Side-chain preferences at the interface between a nanobody and a TIGR01244 family phosphatase

The target was a TIGR01244 family phosphatase from Rhodobacterales: MPMQVHKVTEKFTISGQISASDVPLIKASGFKTIMCNRPDGEEFGQPTAAIIKKAAEDHEMKFFYLPLGRSAITNELLEGFRDVVNGDHGSVFAYCRSGSRCGMLWNASQN

The starting binder was a nanobody (VHH) of 113 residues: EVQLVESGGGVVQPGGSLRLSCVASRISVRFLETAWYRQTPGNQRDWLATIDIFGKTNYADSVKGRFTVSRDNAKNTVYLQMNSLRPEDTALYYCRDDFWGYWGQGTLVTVSS

Here is the predicted structure of the unmutated complex.
Amino acid sequence: MPMQVHKVTEKFTISGQISASDVPLIKASGFKTIMCNRPDGEEFGQPTAAIIKKAAEDHEMKFFYLPLGRSAITNELLEGFRDVVNGDHGSVFAYCRSGSRCGMLWNASQN
Amino acid sequence: EVQLVESGGGVVQPGGSLRLSCVASRISVRFLETAWYRQTPGNQRDWLATIDIFGKTNYADSVKGRFTVSRDNAKNTVYLQMNSLRPEDTALYYCRDDFWGYWGQGTLVTVSS
């Protein structure tokens, strides 16, 4: 059974926090790229982006760390987000704490 | 910027029902973790219910079984269905995006005989 996800487009899916053990399932589902939109250190026991990056790379997936905290979405962050989602990175699996920030970034990227 | 606007408040007798609406602009409610709160004069705002981006709901014990939160993506609206209303449910009701934390002006619910 796949983890709880929200499919935004055929090539972009969002989720809440994942663990390193979720990465093989994400790979098996056909994603080529994982994007982290959650800053490290938001919560006790939160897996670091580095741990997820290691797992992604061990499964031959690309990894991008594009964190959105409580600050406004900067132009730099939005440009980076568009490069990942619209670039040659295959299907992209994005996560933050709840998935909401991933969706907000996608929505902003469409304007 | 994201805006959430509450409506649907009014006056209702004890035991009655109301449905509150929370309409979003500039973002689809499918991407929001939306929460309902209420406040009486002189008190802090009390959390009531949340719906996450996957449709999972959680409720405060004080309203569980009487209130239901739901989402209609086509209308870009989150609802709070309030049943079996009591005088102590009289309050100003707010919806809020929990990440950004914006508060609207709220919608007043008065439960009186």

The site on the target comprised strand residues H6, V8, I14 and S15, loop residues Q4, V5, G16, G69, R70 and R97 to G99, and helical residues S100, R101, G103, M104, W106 and N107. In the starting binder, CDR1 set F31 against target H6, V8, I14, G103 and W106, CDR2 placed I53 and F54 alongside it, and CDR3 brought F99 and W100 to the loop around target R70. Each chain is numbered sequentially, without an antibody numbering scheme. All structures and binding effects described here were predicted by computation, and none was measured in a laboratory.

The first variant changed W to Q at binder position 100, in CDR3, and was predicted to impair binding. The tryptophan had rested against target L68, R70, S71 and M104, whereas glutamine reached only M104. The lost coverage probably mattered in this setting, and the starting design was retained.

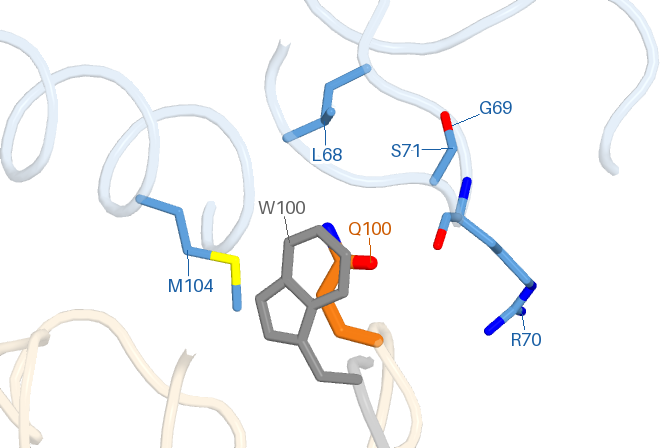
W to Q at position 100, with the old side chain in gray, the new one in orange, and target L68, G69, R70, S71 and M104 in blue. Only one of the repeated predictions is pictured each time, with dashes for its possible hydrogen bonds; the text counts only contacts that most of the models share.

Combining R to E at position 30 with K to S at position 56 gave a predicted gain. In CDR1, glutamate kept a hydrogen bond to target H6 but gave up the arginine's packing there and its bond to the K7 backbone. In CDR2, serine formed a hydrogen bond to target Q4, where lysine had made no lasting contact. Binder R26 also lost its backbone bond to target N107. Neither mutation could be credited separately, and both were carried forward.

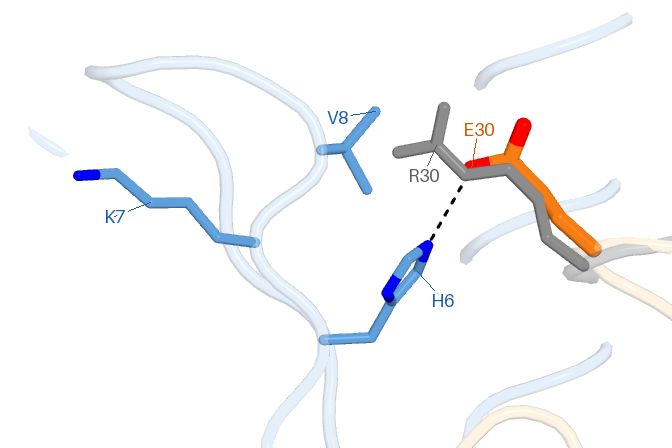
R to E at position 30, beside target H6, K7 and V8.

E to I at position 30, together with F to R at position 54, ranked far worse than the best design so far. E30 had bonded to target H6, and the F54 ring had lain against target Q4, V5, H6 and S15. The variant could not be placed reliably on the target, so its contacts offered no explanation.

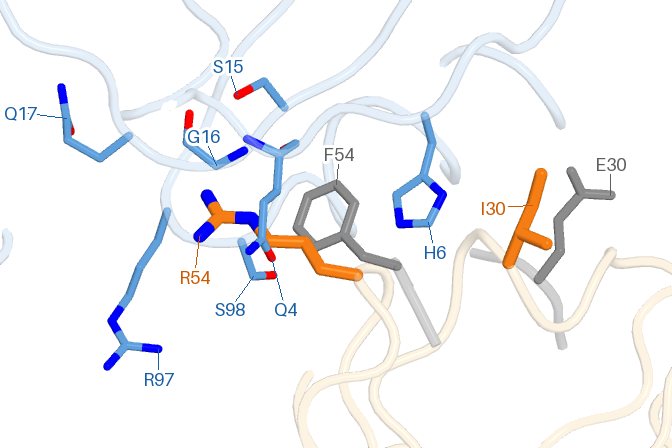
F to R at position 54 and E to I at position 30, with target Q4, H6, S15, G16, Q17, R97 and S98.

F to Y at position 54 left predicted binding about the same and was not adopted. Tyrosine preserved the ring's packing with target Q4, V5 and H6 and added hydrogen bonds to the backbone of G16 and S98. These may have been offset by the loss of the target S15 contact and of a salt bridge between binder E33 and target R97.

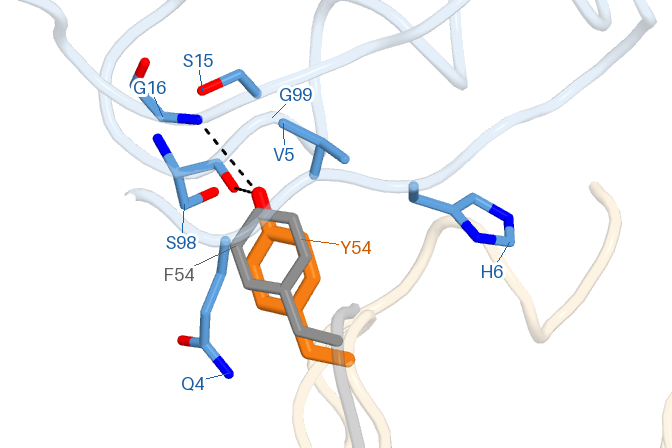
F to Y at position 54, among target Q4, V5, H6, S15, G16, S98 and G99.

A CDR1 variant with R to L at position 26 and I to M at position 27 ranked level with the best design so far. Position 26 still only grazed target N107, while methionine extended the packing at position 27 from target M104 to N107. Binder S28 gained a hydrogen bond to N107, and binder W100 lost contact with target L68. Neither mutation was kept.

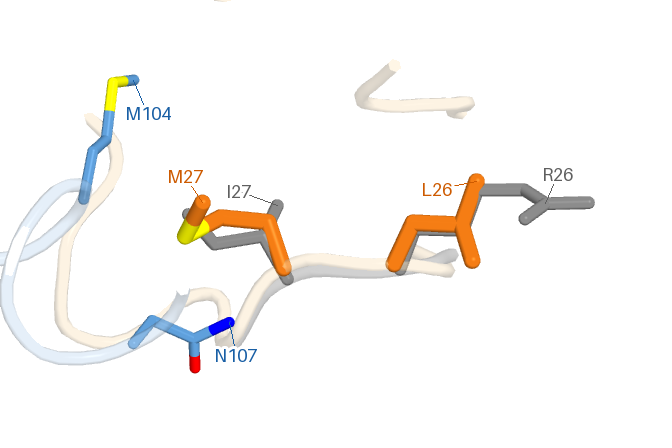
I to M at position 27 and R to L at position 26, near target M104 and N107.

The next variant joined F to H at position 54, S to L at position 56 and D to W at position 97, and the predicted loss was large. It replaced the phenyl ring, removed the hydroxyl that bonded to target Q4, and added bulk where aspartate had just brushed target M104. No dependable model of the complex emerged, leaving the cause unresolved.

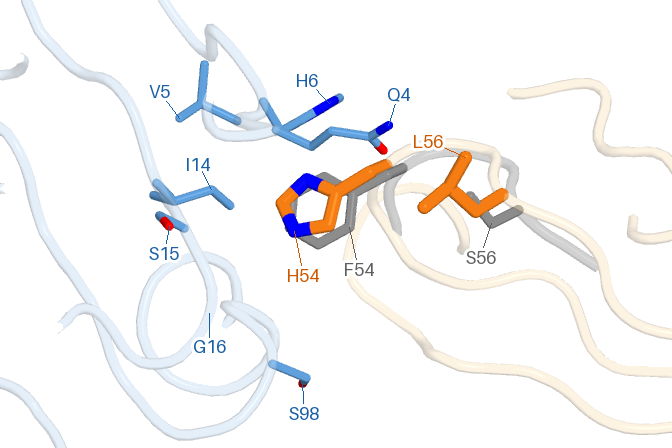
F to H at position 54 and S to L at position 56, with target Q4, V5, H6, I14, S15, G16 and S98.

Changing W to F at position 100 made little difference to predicted binding. Phenylalanine retained the contacts with target R70 and M104 but not L68, suggesting that the L68 contact was dispensable. Tryptophan stayed in the design.

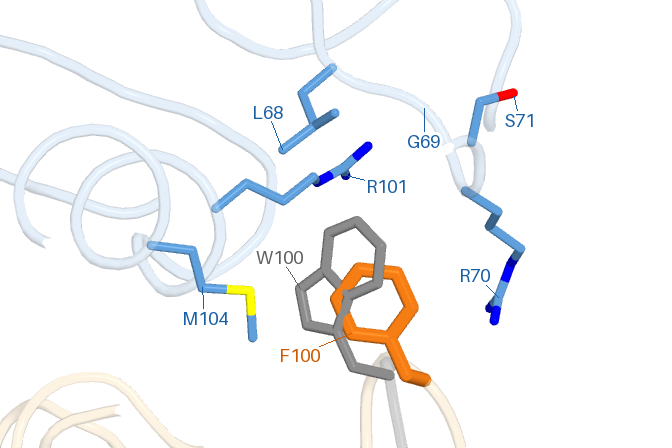
W to F at position 100, beside target L68, G69, R70, S71, R101 and M104.

I to R at position 53, in CDR2, was predicted to impair binding severely. Isoleucine had fitted against target I14, G99 and S100. The arginine variant had no reliable bound arrangement, but a long, charged side chain would plausibly be hard to accommodate in this close, partly nonpolar space.

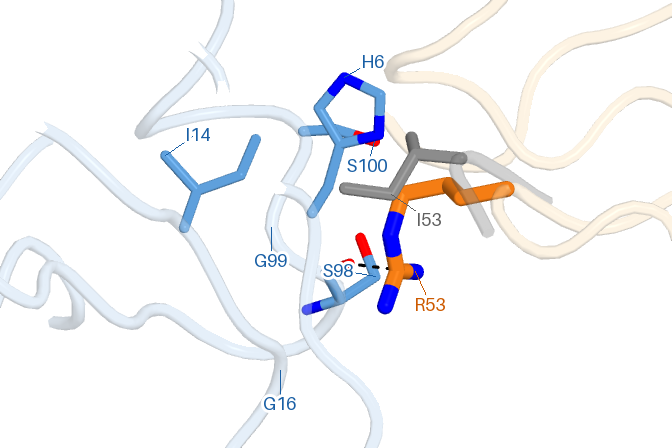
I to R at position 53, with target H6, I14, G16, S98, G99 and S100.

With F to T at position 54, the design ranked far worse. Threonine still touched target Q4 and V5 but no longer reached H6 or S15. Set beside the tyrosine result, this suggested that a broad aromatic ring was needed to span the patch.

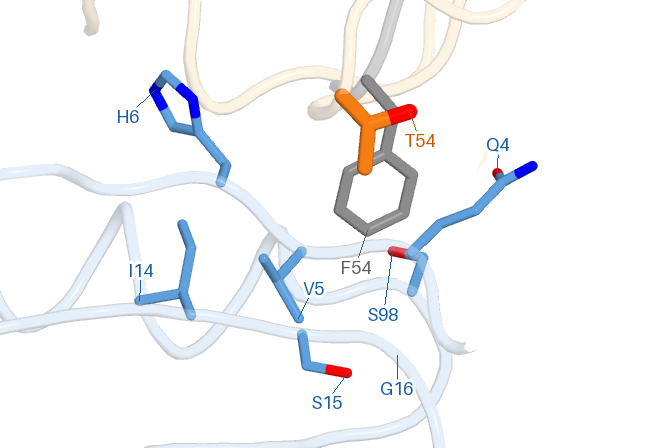
F to T at position 54, among target Q4, V5, H6, I14, S15, G16 and S98.

I to V at position 53 was predicted to improve binding and entered the best design so far. Valine, shorter by one carbon, stayed against target G99 and S100 and lost the I14 contact in this model. A compact hydrophobic group may have fitted more easily, although the contacts alone did not explain the gain.

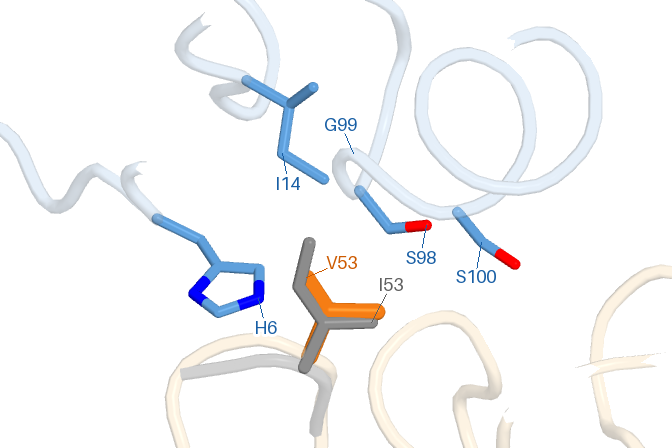
I to V at position 53, beside target H6, I14, S98, G99 and S100.

Pairing F to L at position 31 with V to T at position 53 produced a large predicted loss. F31 had bridged the target's strands and helix while its backbone bonded to target S100, and V53 had sat against target G99 and S100. The new complex was too uncertain to interpret, so the missing ring, the added hydroxyl or both could have been responsible.

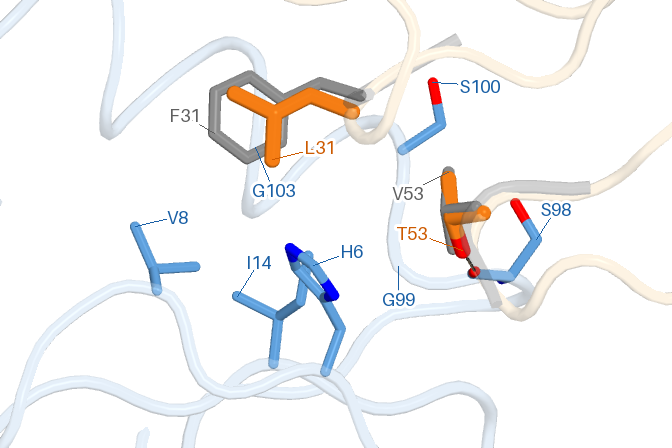
F to L at position 31 and V to T at position 53, with target H6, V8, I14, S98, G99, S100 and G103.

S to P at position 28, in CDR1, ranked better and was carried forward. Serine had only skimmed target N107, whereas proline packed against it, although binder I27 lost its contacts with target M104 and N107. Proline restricts the backbone, so it may have steadied the loop as well as supplying a contact surface.

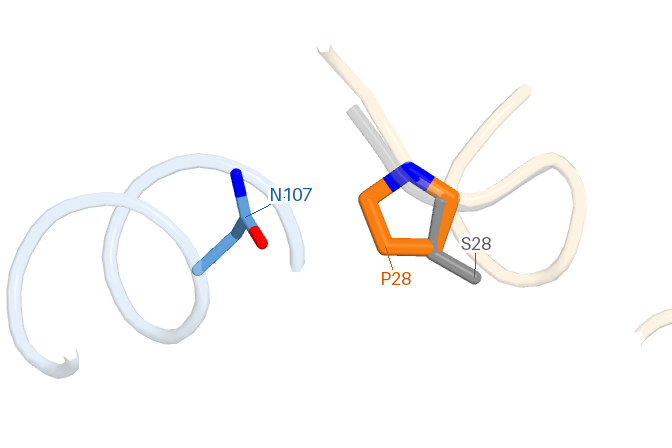
S to P at position 28, next to target N107.

Mutating V to F at position 53 was predicted to impair binding greatly. In the best design so far, valine now touched target H6, I14 and S100, and phenylalanine added S98 and G99. However, binder F31 lost target I14, binder F54 lost target H6, and binder E33 exchanged its salt bridge with target R97 for a hydrogen bond to S98. The larger side chain seemed to gain its contacts at its neighbours' expense.

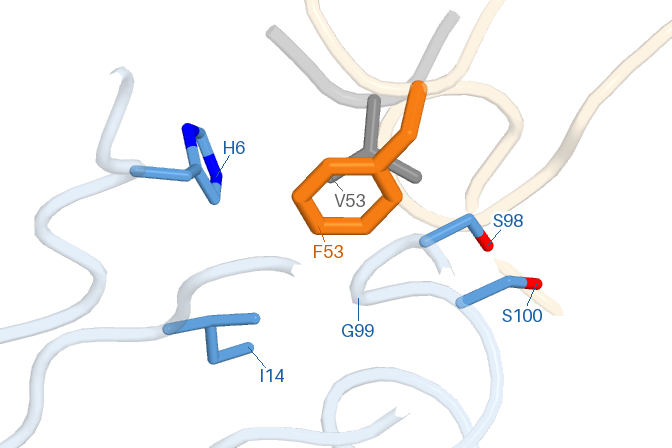
V to F at position 53, among target H6, I14, S98, G99 and S100.

G to R at position 101, in CDR3, left the ranking essentially unchanged and was not taken up. Glycine had made no persistent contact, and arginine brought a positive charge close to target R70, with no evident net penalty.

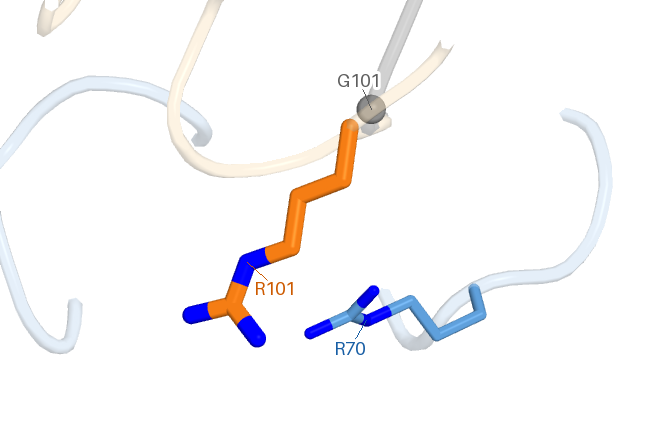
G to R at position 101, near target R70.

G to I at position 55, in CDR2, was predicted to be neutral for binding. Neither residue engaged the target steadily, although the adjacent binder F54 gained a contact with target G16. Glycine was retained.

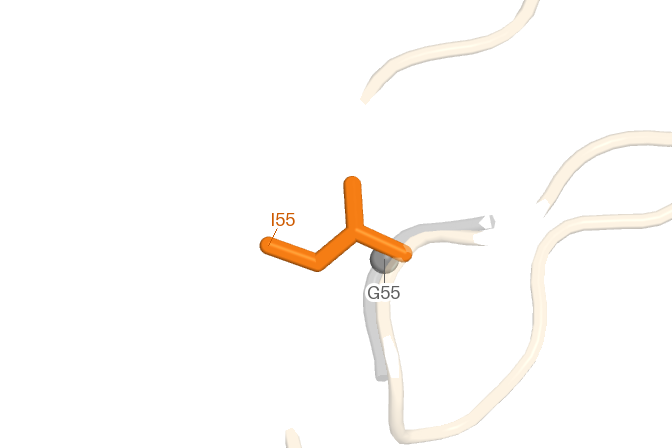
G to I at position 55, with no target residue near enough to be drawn.

A change from P to H at position 28 brought a predicted loss. Histidine made only glancing contact with target N107, and renewed packing between binder I27 and target M104 did not compensate. As with serine, the comparison suggested a benefit from proline's fit or rigidity.

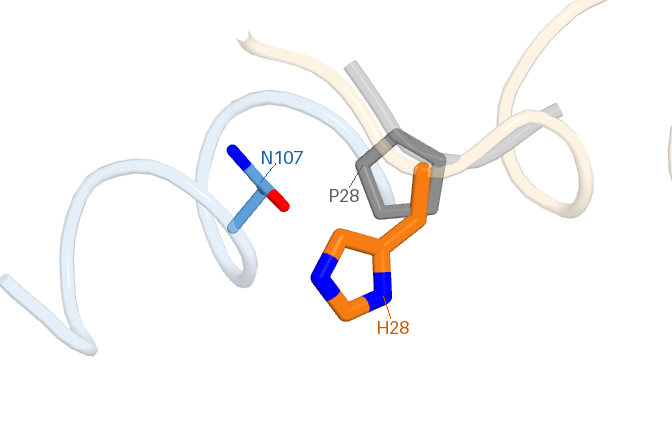
P to H at position 28, next to target N107.

F to Y at position 54 combined with W to Q at position 100 ranked far worse. Tyrosine kept the ring's packing and bonded to the backbone of target G16 and S98. Glutamine lost the tryptophan's hold on target R70 and scarcely met M104, which binder F99 now contacted. The earlier single mutations pointed toward glutamine as the liability, but this pair did not isolate it.

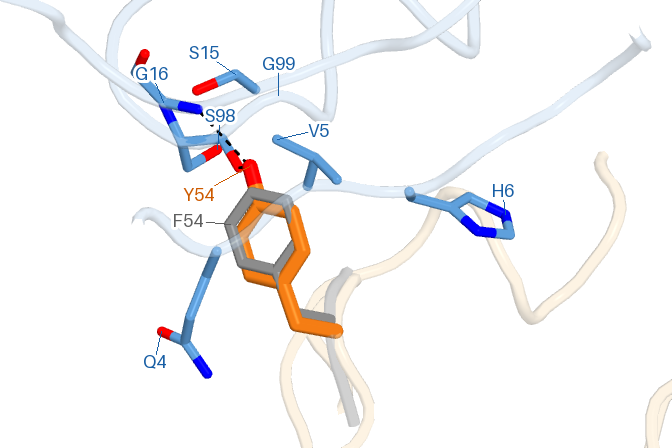
F to Y at position 54, with target Q4, V5, H6, S15, G16, S98 and G99.

A CDR3 variant carrying D to E at position 98, W to Q at position 100 and G to R at position 101 was predicted to improve binding, and all three mutations were kept. Position 98 made no stable contact before or after. Glutamine traded the packing on target R70 and M104 for a light touch on R70, and the new arginine lay near that same positive residue. Meanwhile, binder I27 and F99 both gained contact with target M104. These contacts did not fully explain the gain. Since glutamine alone had ranked worse and arginine alone about the same, their effects probably depended on the surrounding sequence.

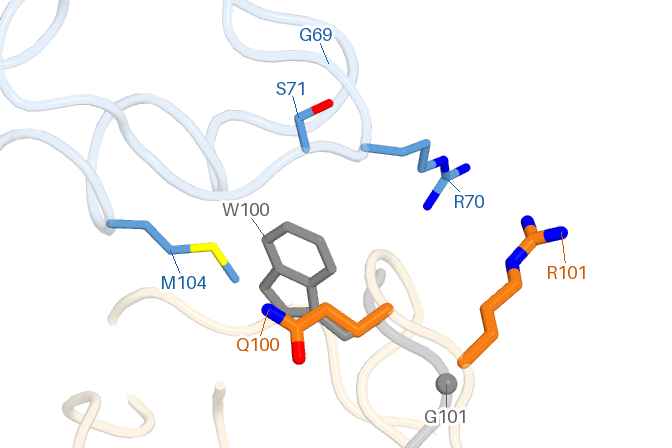
W to Q at position 100 and G to R at position 101, beside target G69, R70, S71 and M104.

D to R at position 52, in CDR2, led to a large predicted loss. Aspartate had lightly touched target Q4, and arginine found no steady partner. Binder F54 gained target I14 and G16, but binder V53 lost target H6 and I14, and binder S56 lost its bond to Q4. The longer, oppositely charged side chain may have disturbed the seating of the loop.

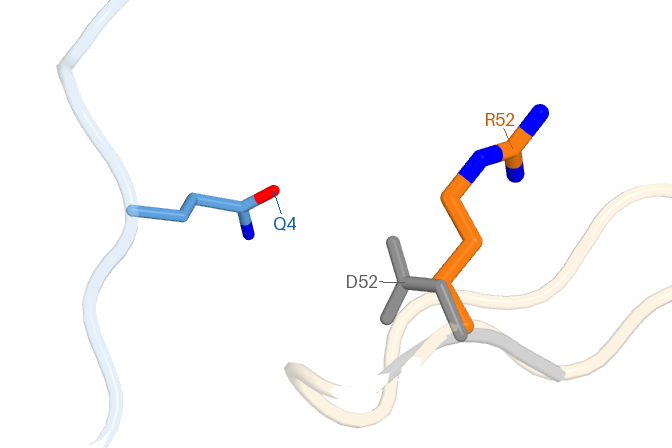
D to R at position 52, near target Q4.

The best design overall was the variant that introduced E98, Q100 and R101, having inherited P28, E30, V53 and S56. It ranked far better than the start, and its interface was predicted with confidence.

Its sequence was: EVQLVESGGGVVQPGGSLRLSCVASRIPVEFLETAWYRQTPGNQRDWLATIDVFGSTNYADSVKGRFTVSRDNAKNTVYLQMNSLRPEDTALYYCRDEFQRYWGQGTLVTVSS

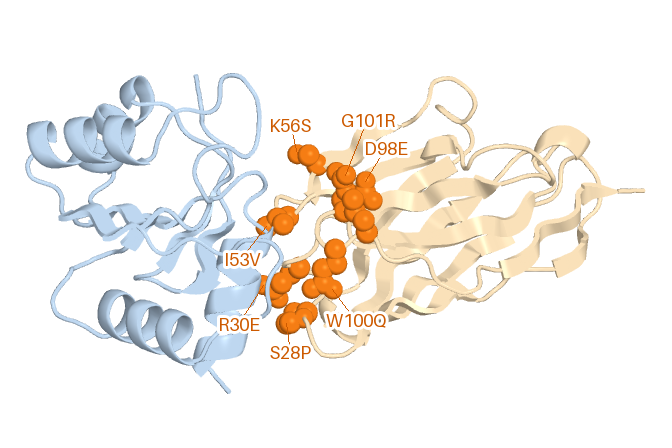
The whole final complex, with the target in pale blue, the binder in pale orange and the side chains that differ from the start as orange spheres.

Taken together, the predictions favored an interface built on two aromatic rings and a compact hydrophobic residue. Binder F31 spanned the target's strands and helix, although it was never mutated alone. Position 54 called for phenylalanine or tyrosine over target Q4 to H6, and position 53 did best with valine beside target S100. Around this core, the preferred design set P28 against target N107 and made polar links from binder E30, E33 and S56 to target H6, R97 and Q4, respectively. In CDR3, F99 covered target R70, R101 and M104, while position 100 accepted tryptophan or phenylalanine, with glutamine favored only in the company of binder E98 and R101. The predictions argued against arginine or phenylalanine at position 53, a small residue such as threonine at 54, histidine in place of P28 and arginine at 52, and more generally against adding contacts that displace those of neighbouring residues.